Nanobody edits against an Actinomadura DUF5318 protein

A tyrosine on a strand of the target, a DUF5318 domain-containing protein from Actinomadura, lies where CDR2 and CDR3 of the starting nanobody meet. All structures and outcomes here come from modelling the interface, so each is a prediction rather than a measurement.

Target sequence: MRPRLVVDYGLAKRAALAELRSGSLTRDDACDAHPYLLRAAKHHGEPTEAPCPVCERERLTHVTYVYGDELGRYEGRVKATAELAAMDREYGEFRVYVVEVCQSCAWNHLAMSYVLGHGE

Starting nanobody: EVQLVESGGGLVQPGGSLRLSCAASGFTVSSASFGWFRQAPGQEREFVALIVAYSDNTDYSDSAKGRFTISRDNAKNTVYLQMNSLKPEDTGVYFCAAHLGQGVVPDSELYNYWGQGTQVTVSS

Backbone model:
Amino acid sequence: MRPRLVVDYGLAKRAALAELRSGSLTRDDACDAHPYLLRAAKHHGEPTEAPCPVCERERLTHVTYVYGDELGRYEGRVKATAELAAMDREYGEFRVYVVEVCQSCAWNHLAMSYVLGHGE
Amino acid sequence: EVQLVESGGGLVQPGGSLRLSCAASGFTVSSASFGWFRQAPGQEREFVALIVAYSDNTDYSDSAKGRFTISRDNAKNTVYLQMNSLKPEDTGVYFCAAHLGQGVVPDSELYNYWGQGTQVTVSS
């Protein structure tokens, strides 16, 4: 599996957390994961070792979404990371979004995105 | 109250350009992520572009890449979609959407706030 156009959202995350600490971003606004995202985290989420940066009571869950015109019925679906290698071989170019979610306080943020598929 | 108001739509010839605006009120555009979505008659709403809060990180649909640019102007509290090299298949109602948290993806169902839409028609 050969990810391309990798984006790490760590700098944006640090900026959001700084605004939360200063009070410019409220907890209600930062911890507003949509109910559909929380359901995806509960049923399809993959645990991480990282504690939630806001509540510190729970470890973050990753939810992985796939998008691309070449995906047909899989467009916009949540996938386990283990499924991506087969999809990389089977489909033309598609985008992967990894979202971190705290199932306790509803913190949510993009963790990374990248491109997979037959593109060179 | 959070409000998003789109403007800048219109009729344009193929190959032309338009700039859509999304004026935000009730929050600061730098602290939210935004998406542009469009809907043609008889079609489902589709993703066009997104911009992530507190950053210049953007992403685009395959059909928009290389032709469209999403941006924001914090001084005017406004998000833009610059559309170049327009084609008839770009015709539709364009919607601005916002998510105040930062877990944005190209899924319209994950955005909390929506504008009314602005019509774009590309016709020769």

Numbering is sequential along each chain, with no antibody scheme. The tyrosine is target Y97. The binder's CDR3 covers it and nearby Y67 and runs along target loops at D32 and N108, while CDR2 reaches target Y9, R95 and the helix around A16. The starting design is the current lead.

The first candidate is P106D, at a CDR3 proline resting against target Y67 and Y97. It is predicted to bind far worse. No reliable pose emerges, but a charged group probably suits this aromatic surface poorly, and the loop loses proline's rigidity.

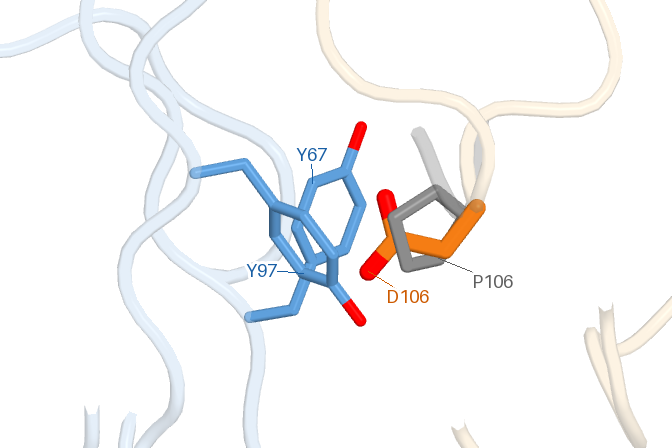
P106D overlaid on the earlier pose, with the old side chain gray, the new one orange, and target Y67 and Y97 blue. Dashes in these pictures mark polar contacts in a single prediction; the description keeps to bonds found in a majority of the models.

N57F and V104M come together. In CDR2, N57 lies against target Y9, while V104 in CDR3 only grazes target Y97 and L110. The calculation disfavors the pair. F57 adds target V7 and M104 stays peripheral, so the contacts do not explain the loss.

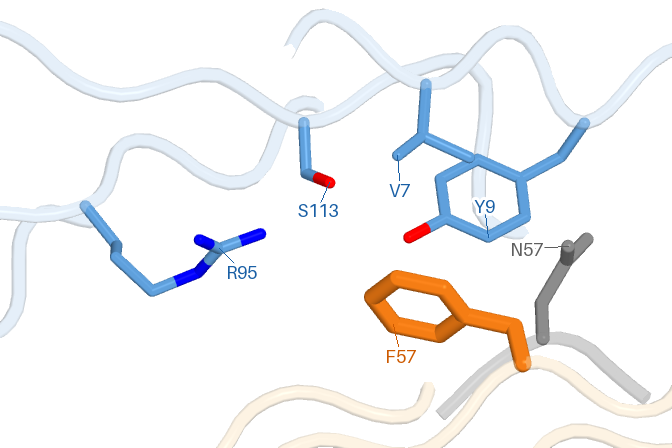
N57F near target V7, Y9, R95 and S113.

P106A and D107I replace the proline on the tyrosines and its neighbor, whose backbone hydrogen-bonds to target Y67. This candidate is predicted to bind more weakly and cannot be placed with confidence. Losing the proline ring may again matter, though D107I could contribute.

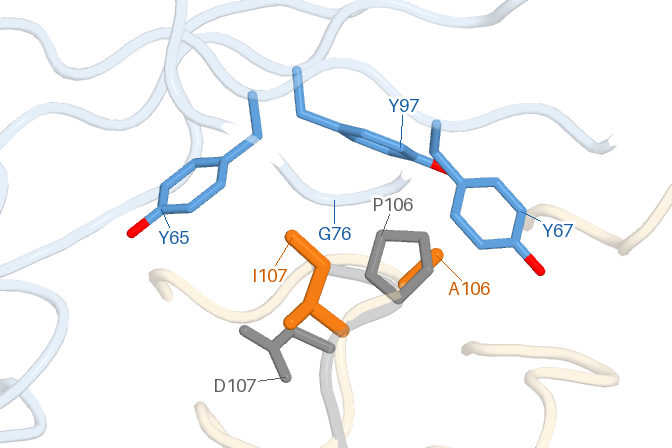
P106A and D107I with target Y65, Y67, G76 and Y97.

L100H and E109S are both in CDR3. L100 touches target D29, while E109 lies on target Y36 and has a backbone hydrogen bond to H34. The pair is predicted to bind better and is carried forward in the current lead. Those contacts persist, H100 adds a backbone hydrogen bond to target D32, and binder V105 gains target Y65. A polar ring plausibly suits the acidic D29 and D32 better than leucine, but neither edit is tested alone.

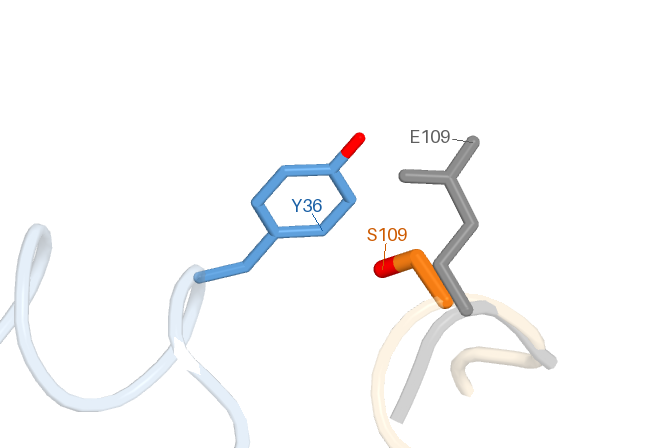
E109S beside target Y36.

N112R changes a late CDR3 residue that hydrogen-bonds to the backbone of target D32. It is predicted to be tolerated, with no clear change, and is not kept. Arginine retains that bond and reaches target A33 and H34, perhaps gaining only enough to offset restraining a long side chain.

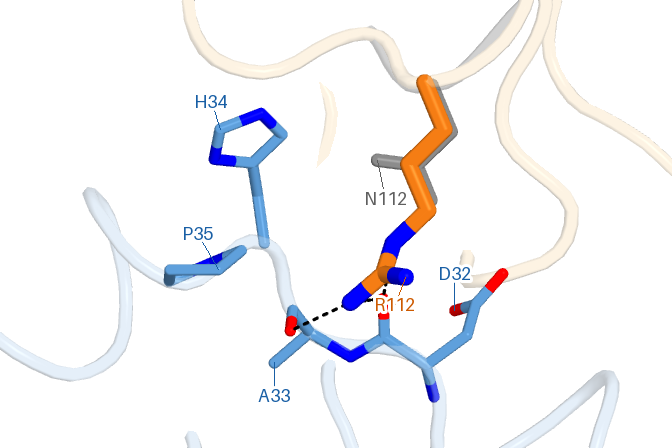
N112R along target D32, A33, H34 and P35.

The next candidate combines D59L and V105M. D59 in CDR2 forms a salt bridge with target R95 and a hydrogen bond to Y97, and V105 in CDR3 sits on target Y65 and Y97. The edits are expected to reduce affinity sharply. L59 still touches Y97 but loses the polar interactions, while M105 spreads onto target Y67 and V99. The missing charge pair is a likely cause, although methionine may also crowd the site.

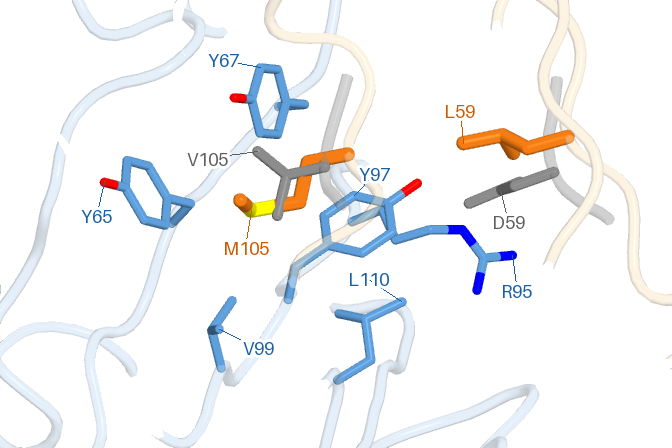
V105M and D59L among target Y65, Y67, R95, Y97 and V99.

Y54F and G101M alter separate loops. Y54 in CDR2 covers target A15, A16, E19 and L25, and the backbone of G101 in CDR3 hydrogen-bonds to target D29 and D32. Predicted binding is worse. F54 loses L25, and M101 trades glycine's bonds for contact with target A16, L25 and A30. Binder H99 also loses its bond to target N108. The added packing seems a poor exchange, though the missing hydroxyl may count too.

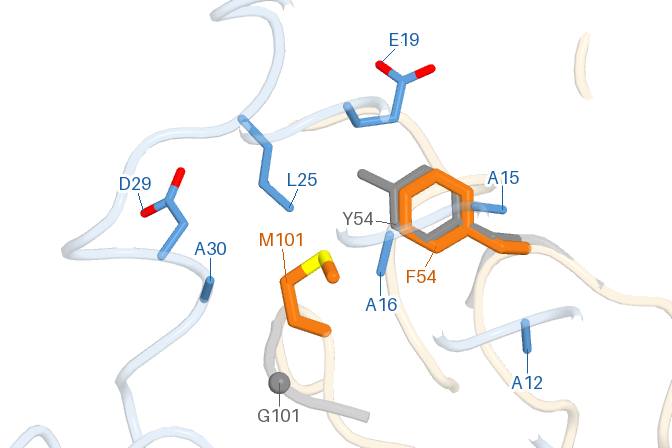
Y54F and G101M with target A15, A16, E19, L25, D29 and A30.

G101R changes that same backbone-bonded glycine alone. It is disfavored by the calculation. Arginine reaches target A16, L25, N108 and H109, but the bonds to D29 and D32 vanish, as do those from binder H99 and Q102 to target N108. Both replacements suggest that a large side chain here displaces the loop's backbone.

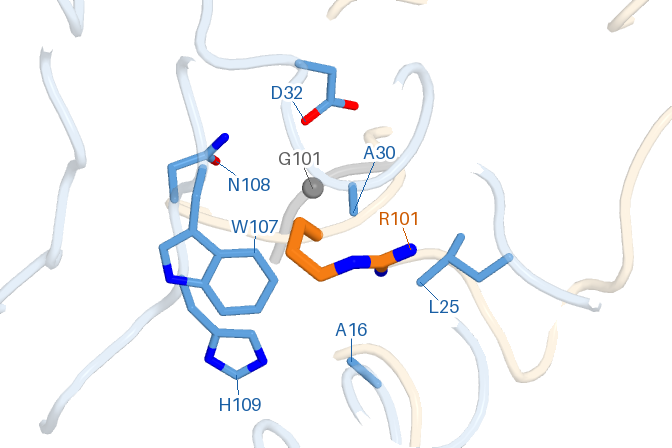
G101R among target A16, L25, D32, N108 and H109.

Y54L and N57V edit the CDR2 residues on the target helix and on target Y9, respectively. Together they are predicted to be very damaging. L54 holds only target A16 and E19, and although V57 still meets Y9, binder V52 no longer does. Leucine probably covers the helix less well than a broad ring, but the effects cannot be separated.

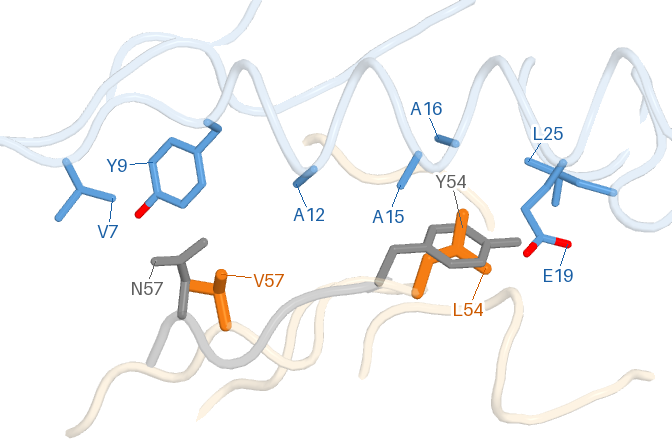
Y54L and N57V with target Y9, A12, A15, A16, E19 and L25.

D107F and S109D move an acid along CDR3. In the current lead, D107 only brushes target Y65 and G76, and S109 contacts target H34 and Y36. The candidate is predicted to bind more tightly, and both edits are kept. F107 settles against target Y65, V66, Y67 and R77, while D109 keeps serine's contacts and adds a salt bridge to R77. Aromatic packing, charge pairing or both could account for the gain.

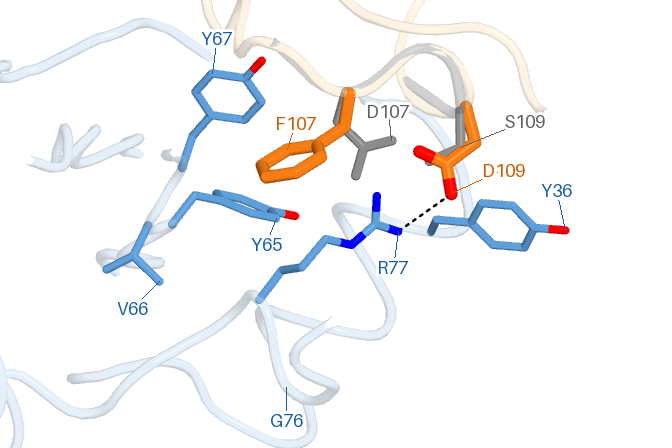
D107F and S109D with target Y36, Y65, V66, Y67 and R77.

N112I removes an amide that now hydrogen-bonds to both backbone and side chain of target D32. Predicted binding is about the same, and the current lead stands. Isoleucine makes only glancing contact, while binder H99 loses its bond to target N108 and gains one to the D32 backbone. As with arginine, the result suggests that little depends on this side chain.

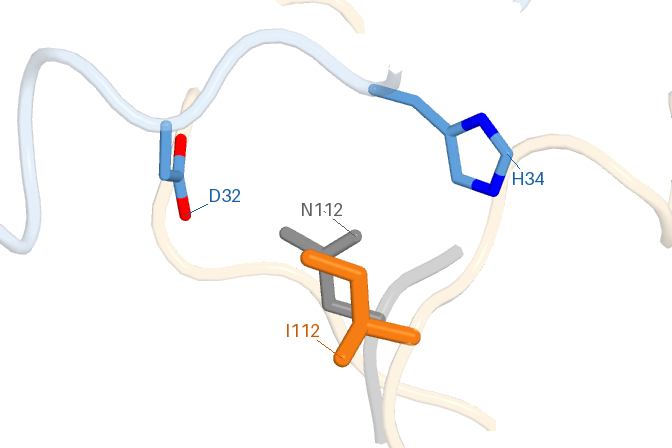
N112I near target D32 and H34.

V105T swaps a methyl for a hydroxyl in the valine lying on target Y65 and Y97. The calculation favors it, and it joins the current lead. Threonine touches the same tyrosines, binder F107 gains packing against target V66, and binder L110 loses target H34 and Y36. The contacts give no clear reason, though a small polar group may suit the tyrosines' hydroxyl-bearing edges.

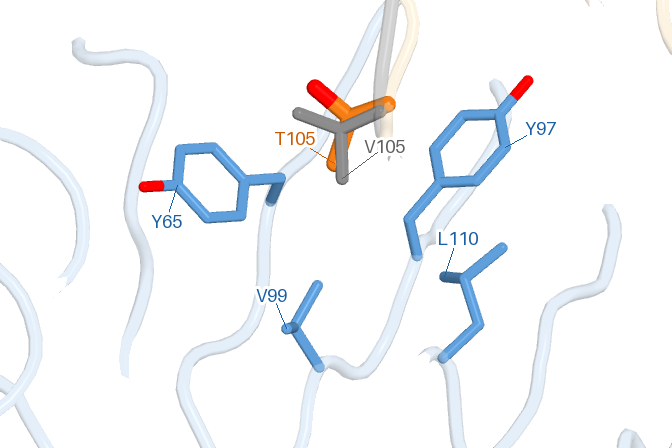
V105T with target Y65, Y97, V99 and L110.

N57F is next paired with H99Y. N57 touches target Y9, and H99, early in CDR3, hydrogen-bonds to target D32 and N108. The candidate is predicted to bind much more weakly. F57 adds target L11 and A12. Y99 keeps N108 but shifts from D32 to target H34, and backbone bonds from binder H100, G101 and Q102 are lost. The larger ring may pry this stretch away, although N57F was also part of an earlier disfavored pair.

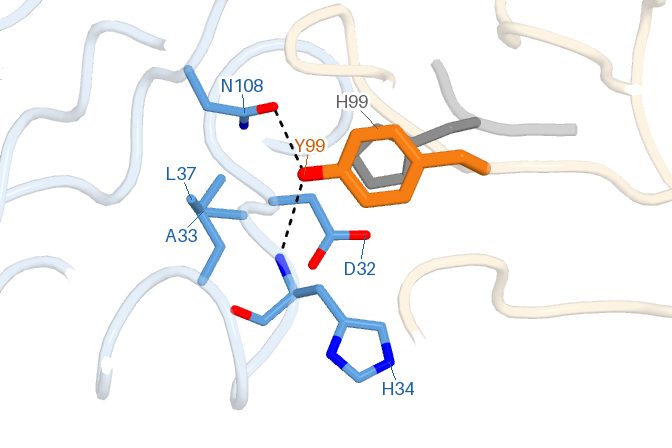
H99Y among target D32, A33, H34, L37 and N108.

P106I and N112L replace the proline on target Y67 and Y97 and the asparagine bonded to target D32. The calculation strongly disfavors them and yields no dependable pose. Since position 112 accepts other substitutions, the proline edit is the likelier cause, suggesting that hydrophobicity cannot replace its ring.

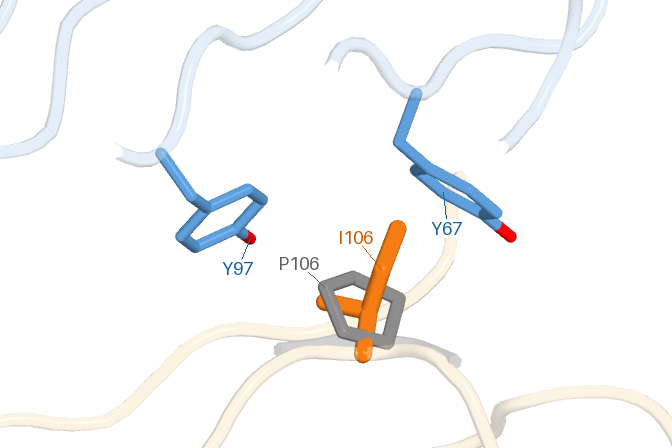
P106I beside target Y67 and Y97.

D109S and Y111H act late in CDR3, where D109 engages target H34, Y36 and R77, and Y111 scarcely reaches H34. They are expected to reduce affinity greatly. The nanobody docks differently, with neither new residue in stable contact. The lost salt bridge may matter, but earlier leads accommodate S109, which casts suspicion on Y111H.

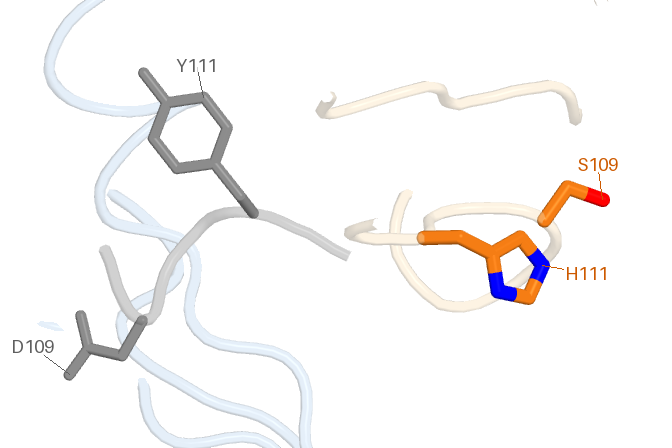
D109S and Y111H, with the previous binder overlaid on the new pose.

Y111Q alone replaces the tyrosine that skims target H34. It is predicted to bind far worse. The pose again changes, and glutamine finds no lasting contact. So slight an original contact cannot explain the loss, and Y111 may instead support the shape of CDR3 from within the nanobody.

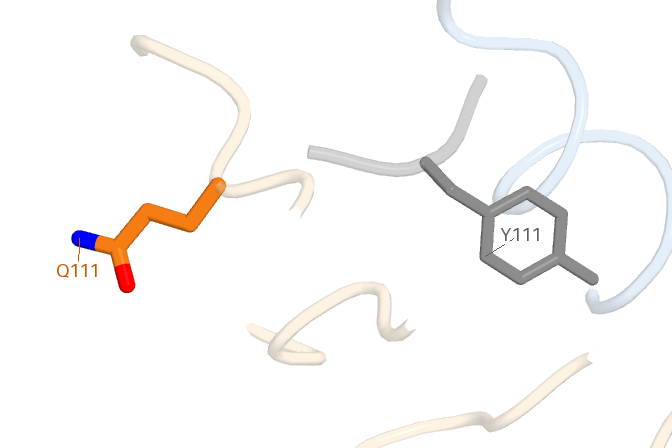
Y111Q, with the previous binder overlaid on the new pose.

The best design overall carries L100H, V105T, D107F and E109D, the last reached by way of serine. It is predicted to bind far better than the start, with a confidently modelled interface.

Final nanobody: EVQLVESGGGLVQPGGSLRLSCAASGFTVSSASFGWFRQAPGQEREFVALIVAYSDNTDYSDSAKGRFTISRDNAKNTVYLQMNSLKPEDTGVYFCAAHHGQGVTPFSDLYNYWGQGTQVTVSS

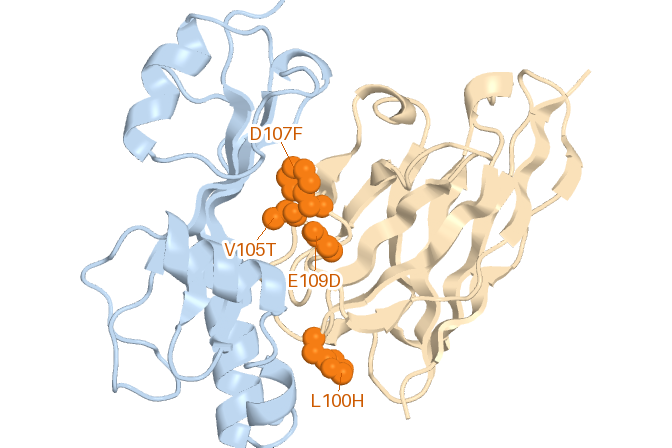
The final complex, with the target pale blue, the binder pale orange and side chains that differ from the start as orange spheres.

The predictions favor a binder that covers the target's Y65, Y67 and Y97 with a compact threonine at 105, proline at 106 and an aromatic ring at 107. They favor aspartates at binder 59 and 109 facing target R95 and R77, and tyrosine at binder 54 across the helix, although the evidence for 54, 59, 107 and 109 comes from paired edits. Binder residues 99 to 103 supply hydrogen bonds, largely through their backbone, to the target segments around D32 and N108, with histidines at 99 and 100 and glycine at 101 in the preferred design.

The calculations argue against replacing binder P106, adding bulk at 101 or changing Y111, however little it touches the target. Pairs that enlarge 99 or put a hydrophobic residue at 57 also fare poorly, whereas 112 is permissive. Extra contacts offer no predicted benefit when they come at the expense of the loop's backbone hydrogen bonds or the salt bridge to target R95.